Scientist: The target is a DUF1508 domain-containing protein from Eubacterium.

Its sequence is: MGYYFVIQKENRKFFFKLIPGNNGSQEIGASIGYDNYCDCKKALEYFKEYVASRKINQNNLCNTKIENIDGKYIFKYFDQEENLLFQRRKLYGKKIYCKDAIDRIYENINAEIRT

The starting minibinder is: HMSPLLQIMLAAWRKEKKPYEGKPSSPRVFAMPFNFRLRKAADAMRANGLISDEEYKEIRADIKALGKIIKAEIKAAQ

Here is the predicted structure of the unmutated complex.
């Protein structure tokens, strides 16, 4: 089934998210919060372009940091200017789940943006 | 002392951002794709044999310097 991107408002900020097609309740990750929809949309378009450009290098982990927080894990995805573009917000129990999630980002970067 | 390329890129940035000053769009969000597109152009020039590895390194250093100038301008405007 199809993954999709969506922009959602949370606490007066806008976030873009990557969502698995089933249920739609589980995000793979989310952006930082942007002040308005237009900024969030521009950031999403940039994220898609940037990640697609890195896919050619076949090193999915090179722009990520996987952080250990008391034995659980999240990832953060940066561009070459160290801007935080995308991150896992819920802790994973194992580091491999972060690596798998990063792979899913690359595999699904061309997913449609659902309004 | 800025290289001629850096001067051209900085002038282009200032021209491109001008319509967005005082608008809802954040200069930071506009700046991210601007630098990225310059890097993509440099990568394409090297991949197509239009510049040497040394020229590529110099161009990428100028793009990095531009990014620092842009970040400083955005911070000063806060």
């Amino acid at each position: 089934m199809g993954y999709y991107f969506v922009i959602q408002k949370e606490n007066r900020k806008f976030f873009f998210k990557l969502i698995p097609g089933n249920n739609g309740s589980q995000e793979i990750g989310a952006s930082i919060g942007y002040d308005n929809y237009c900024d969030c949309k521009k950031a999403l378009e940039y994220f898609k372009e940037y990640v697609a450009s890195r896919k050619i290098n076949q090193n999915n982990l090179c722009n990520t940091k996987i952080e250990n927080i008391d034995g659980k894990y999240i990832f953060k995805y940066f561009d070459q200017e160290e801007n935080l573009l995308f991150q896992r917000r819920k802790l994973y129990g194992k580091k491999i789940y972060c690596k798998d999630a990063i792979d899913r980002i690359y595999e699904n970067i061309n997913a449609e943006i659902r309004t | 002392h800025m290289s001629p390329l850096l001067q051209i890129m900085l002038a282009a940035w200032r021209k491109e951002k001008k319509p967005y000053e005082g608008k809802p769009s954040s200069p930071r969000v506009f700046a991210m794709p601007f630098n990225f597109r310059l890097r993509k152009a440099a990568d394409a020039m090297r991949a197509n044999g239009l510049i040497s590895d040394e020229e590529y390194k110099e161009i990428r250093a100028d793009i990095k310097a531009l990014g620092k100038i842009i970040k400083a301008e955005i911070k000063a405007a806060q």

Colleague: Every structure and binding outcome here is computed rather than measured.

Scientist: How does Ser25→Arg + Met32→Ile, in the binder's second helix, fare?

Colleague: It ranks lower, so the starting design remains the parent sequence. Binder Met32 rests against target Tyr46 and Asn83, while Ser25 grazes target Asp39. The variant cannot be placed reliably, leaving its contacts unknown. Branched isoleucine may fit less well than flexible methionine, but the bulky arginine could also be responsible.

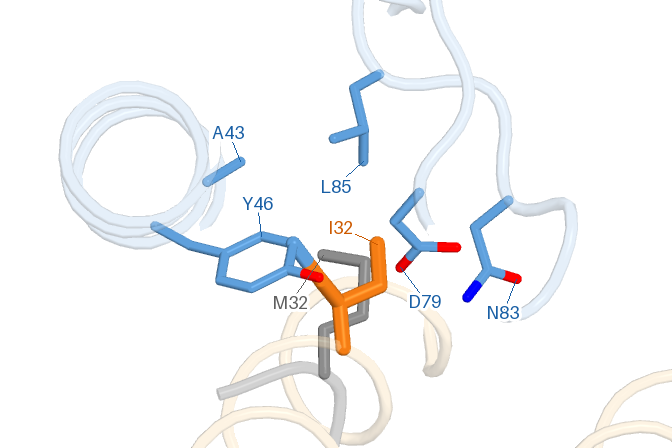
Met32→Ile near target Ala43, Tyr46, Asn83 and Leu85, with the old side chain gray, the new one orange and target residues blue. In every panel, a dashed line is a polar contact in that particular model; the text counts only contacts that most of the models share.

Scientist: What about Lys40→Gln, further along that helix?

Colleague: It is predicted to be beneficial and joins the parent sequence. The lysine has no stable partner on the target, whereas the glutamine just reaches target Glu49. So faint a contact does not really explain the gain.

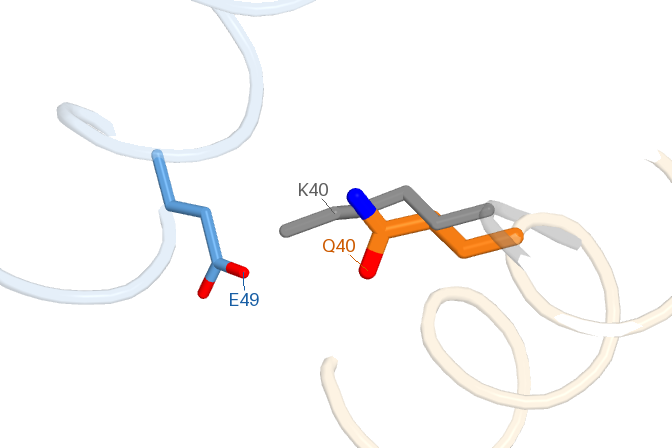
Lys40→Gln beside target Glu49.

Scientist: And Asn35→Leu + Arg39→Tyr, on the same helix?

Colleague: This variant is superior by the score, and both mutations carry forward. Leucine lies against target Glu81, as the asparagine does. The arginine's salt bridge to target Glu81 and hydrogen bond to target Gln80 give way to a tyrosine that contacts both and hydrogen-bonds to Glu81. Meanwhile, binder Lys71 gains a salt bridge to that glutamate. The new pair may cover this loop more snugly while the lysine takes over the charge pairing, though neither mutation can be credited alone.

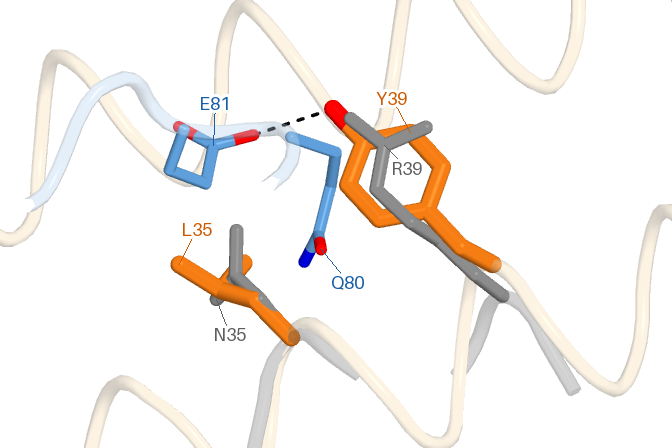
Asn35→Leu + Arg39→Tyr with target Gln80 and Glu81.

Scientist: What does Gln7→Arg + Ile8→Arg do in the first helix?

Colleague: It is predicted to be neutral, and the parent sequence stays. Neither position holds a contact with the target before or after, so the added positive charges presumably find no partner.

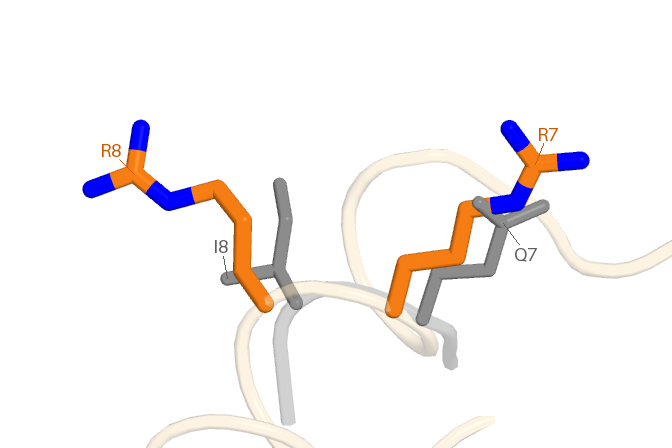
Gln7→Arg + Ile8→Arg, with no target residue close enough to draw.

Scientist: How about Met32→Thr + Gly67→Met, in the second and third helices?

Colleague: That ranks far lower and is dropped. In the parent sequence, binder Gly67 only brushes target Glu81, and Met32 leans on target Tyr46 and Asn83. No dependable bound arrangement emerges for the variant. Short, polar threonine may fail to fill the methionine's space, or the new side chain at 67 may crowd the target loop.

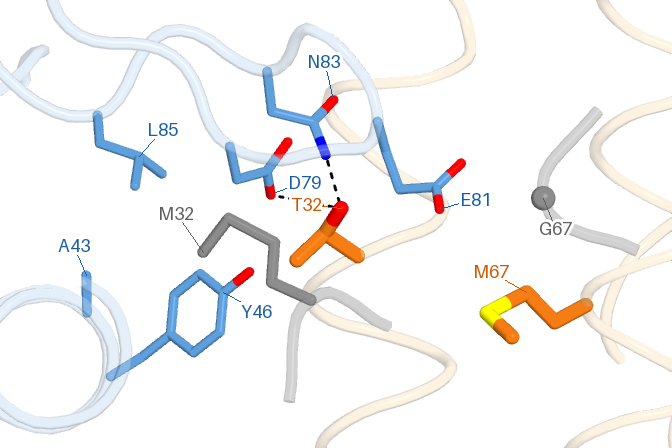
Met32→Thr + Gly67→Met with target Tyr46, Glu81, Asn83 and Leu85.

Scientist: And Phe36→Met + Lys71→Met, across those same helices?

Colleague: It is predicted to be strongly deleterious, so neither is kept. Binder Phe36 lies against Tyr46, Glu49, Tyr50 and Ser53 of the target helix, and binder Lys71 engages both the backbone and the charge of target Glu81. The variant's placement is too uncertain to read. Methionine offers neither a flat ring nor a positive charge, and either loss could matter.

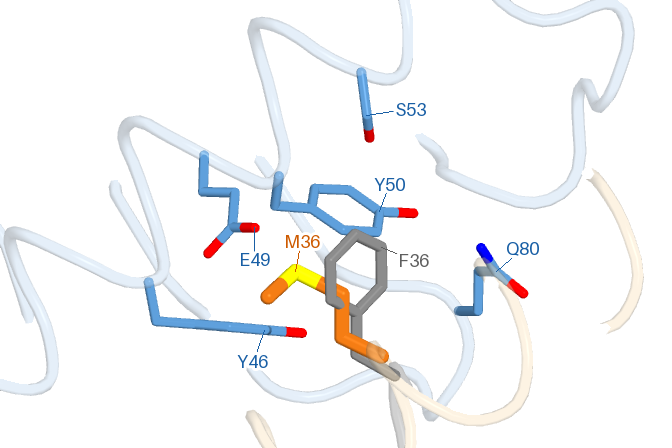
Phe36→Met facing target Tyr46, Glu49, Tyr50 and Ser53.

Scientist: What happens with Arg37→Leu + Lys64→Leu, also in the second and third helices?

Colleague: It is far inferior by the score, and the parent sequence stands. Binder Arg37 forms a salt bridge with target Glu49, but leucine there has no lasting contact. Binder position 64 goes from skimming target Gln80 and Glu81 to skimming only Glu81, and the bridge from binder Lys71 to that glutamate disappears too. Removing positive charges plausibly suits this acidic surface poorly.

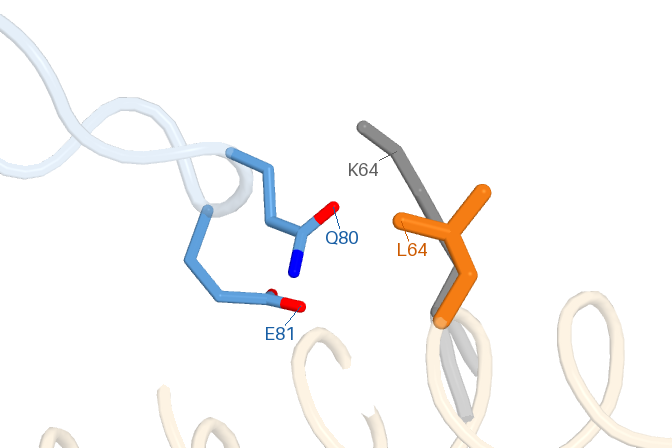
Lys64→Leu near target Gln80 and Glu81.

Scientist: Where does Val29→Ala + Met32→Gln, in the second helix, land?

Colleague: Far below the parent sequence, which is retained. Binder Val29 nestles among target Tyr34, Asp39 and Lys42, one turn from where Met32 meets target Tyr46 and Asn83. The variant has no trustworthy docked structure, so I can only infer that shrinking one side chain and making the other polar erodes a nonpolar contact face.

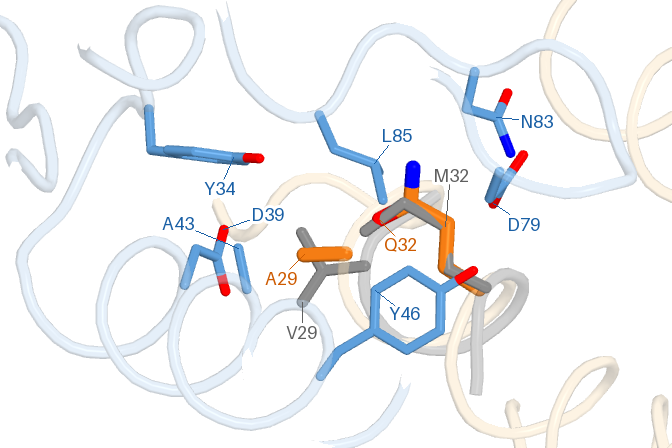
Val29→Ala + Met32→Gln with target Tyr34, Asp39, Tyr46 and Asn83.

Scientist: What about Ala47→Glu, later in that helix?

Colleague: The ranking is essentially unchanged, and the mutation is not adopted. Neither alanine nor glutamate engages the target steadily, which probably explains why the extra charge is tolerated.

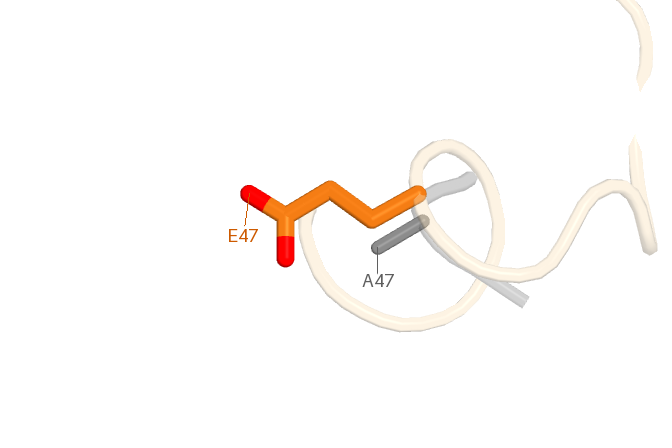
Ala47→Glu, with no target residue near enough to show.

Scientist: How does Val29→Ile + Phe36→Tyr do, again in the second helix?

Colleague: It ranks much lower and is discarded. Isoleucine keeps the valine's contacts with target Tyr34, Asp39 and Lys42. Tyrosine still lies against target Tyr46, Glu49 and Tyr50, and now hydrogen-bonds to target Ser53. These contacts do not account for the drop. Perhaps the extra bulk strains a close fit, or partly burying the hydroxyl costs more than its hydrogen bond returns.

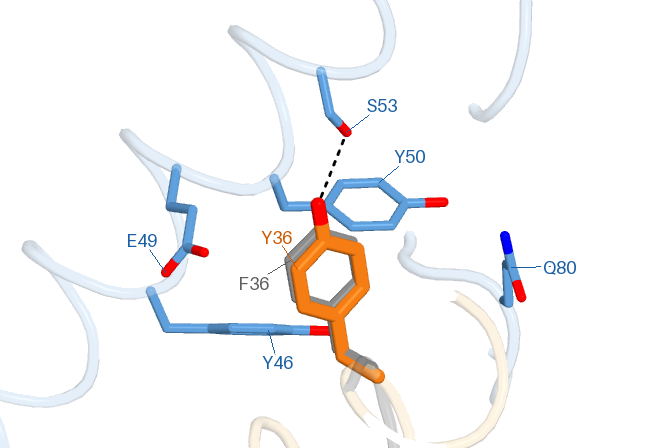
Phe36→Tyr with target Tyr46, Glu49, Tyr50 and Ser53.

Scientist: And Phe30→Tyr + Phe36→Leu, in the same stretch?

Colleague: The pair is predicted to be highly deleterious, leaving the parent sequence as it is. Either ring at binder position 30 rests on target Lys42. Leucine at 36 retains target Tyr46, Glu49 and Tyr50 but no longer reaches Ser53. That suggests shape matters here as well as hydrophobicity, although the hydroxyl added at 30 may share the blame.

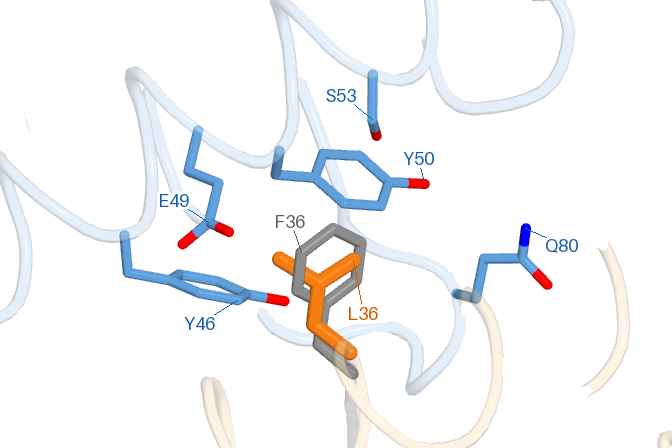
Phe36→Leu beside target Tyr46, Glu49, Tyr50 and Ser53.

Scientist: What comes of Ser25→Asp + Ser26→Arg, near the start of that helix?

Colleague: It is inferior by the score and is not kept. Binder Ser25 hydrogen-bonds to target Asp39 in the current parent sequence, whereas aspartate sits near the like charge of target Asp35. At binder position 26, a backbone hydrogen bond to target Asp39 is replaced by arginine packing and a salt bridge. Binder Lys71 also loses its bridge to target Glu81. Repulsion and lost bonds may outweigh the new charge pair.

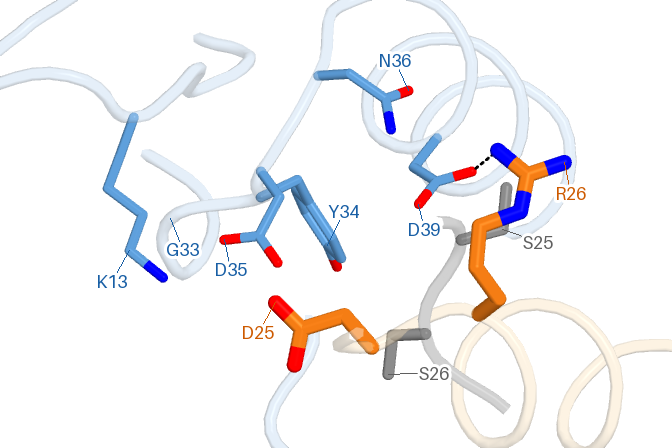
Ser25→Asp + Ser26→Arg near target Asp35, Asn36 and Asp39, with the old binder laid onto the new pose.

Scientist: How about Pro27→Leu + Lys57→Gln, in the second and third helices?

Colleague: This variant ranks far higher and becomes the parent sequence. Neither position contacts the target steadily, before or after, but other binder residues adjust. Ser25 gains a hydrogen bond to target Asp35, Ser26 bonds to target Asp39 through its side chain instead of its backbone, and Val29 adds target Ala43. Replacing the rigid proline may let the start of the helix settle differently, though its effect cannot be separated from that of Lys57→Gln.

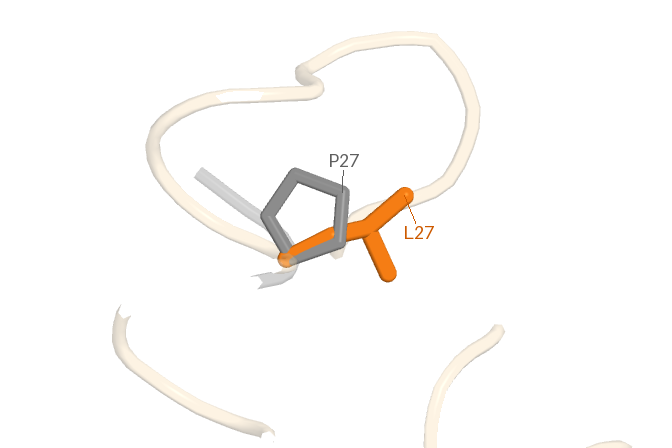
Pro27→Leu, with no target residue within drawing range.

Scientist: What does Phe36→Asn + Tyr39→Val do in the second helix?

Colleague: It is far inferior by the score, so both are left behind. Asparagine keeps target Tyr46 and Tyr50 but loses Glu49 and Ser53. Valine scarcely reaches target Gln80 and Glu81 and cannot supply the tyrosine's hydrogen bond. The salt bridges from binder Arg37 and Lys71 vanish, while binder Ser25 shifts its hydrogen bonding to target Asp39 and the Asp35 backbone. Losing both rings probably unsettles the surrounding interface.

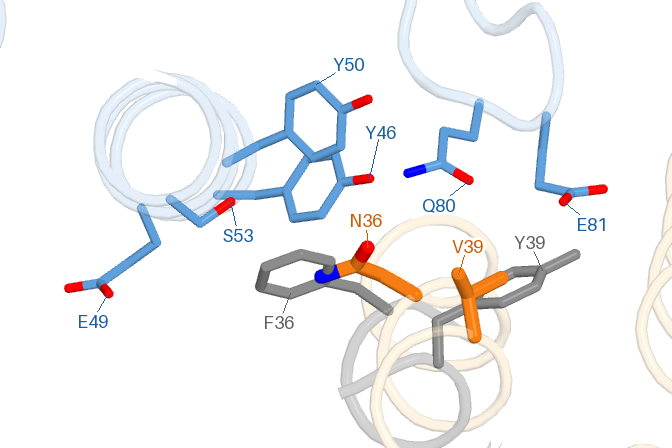
Phe36→Asn + Tyr39→Val with target Tyr46, Tyr50, Gln80 and Glu81.

Scientist: And Lys15→Glu, in the first helix?

Colleague: The prediction is neutral, and the parent sequence keeps its lysine. Neither side chain has a persistent target contact, so the charge reversal seems too remote to matter.

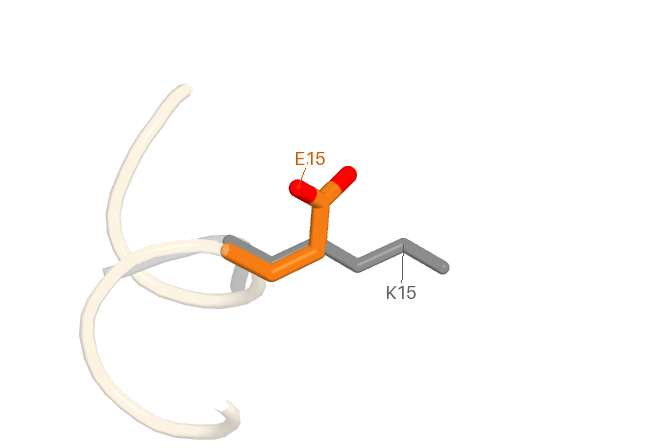
Lys15→Glu, with no target residue close enough to appear.

Scientist: How does Val29→Ile + Leu35→His fare, in the second helix?

Colleague: It ranks lower and is set aside. Isoleucine holds target Tyr34, Asp39 and Ala43 but loses Lys42, while histidine meets target Glu81 as leucine does. Binder Met32 also stops packing against target Ala43, and binder Tyr39 against target Glu81. Either replacement could be nudging its neighbours out of place.

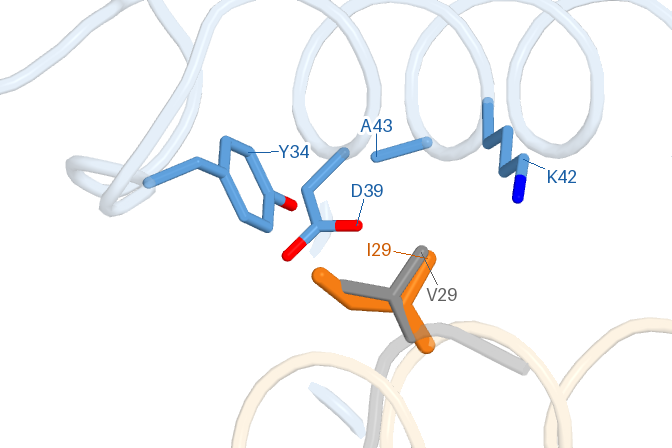
Val29→Ile among target Tyr34, Asp39, Lys42 and Ala43.

Scientist: Which design is best overall?

Colleague: The one carrying Pro27→Leu + Asn35→Leu + Arg39→Tyr + Lys40→Gln + Lys57→Gln. It ranks far above the start, and its interface is predicted with confidence.

Its sequence is: HMSPLLQIMLAAWRKEKKPYEGKPSSLRVFAMPFLFRLYQAADAMRANGLISDEEYQEIRADIKALGKIIKAEIKAAQ

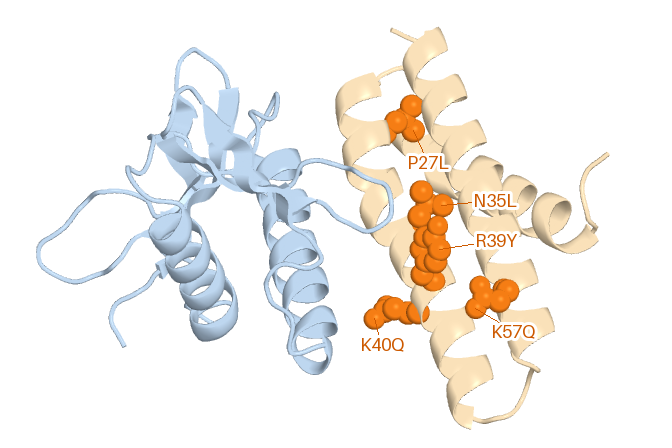
The final complex, with the target pale blue, the binder pale orange and side chains that differ from the start as orange spheres.

Scientist: So what does this target want from a binder?

Colleague: The predictions favor a closely fitted nonpolar face on the binder's second helix. Compact Val29 sits by target Tyr34 and Ala43, flexible Met32 reaches target Ala43, Tyr46, Asn83 and Leu85, Pro33 meets target Tyr46, and the Phe36 ring covers target Tyr46 and Tyr50.

Around that face, they favor partners for the target's acidic residues. Binder Ser25 and Ser26 hydrogen-bond to target Asp35 and Asp39, binder Arg37 pairs with target Glu49, and binder Leu35, Tyr39 and Lys71 surround target Glu81. Binder Tyr20 adds a hydrogen bond to target Lys42. Leu27 and Gln57 in the binder are favored together, apparently through an indirect effect.

Every variant altering binder Val29, Met32 or Phe36 ranks lower, even with similar side chains, although each carries a second mutation that blurs the cause. The predictions favor preserving those shapes, keeping the positive charges that reach the target's glutamates, and avoiding a negative charge beside target Asp35.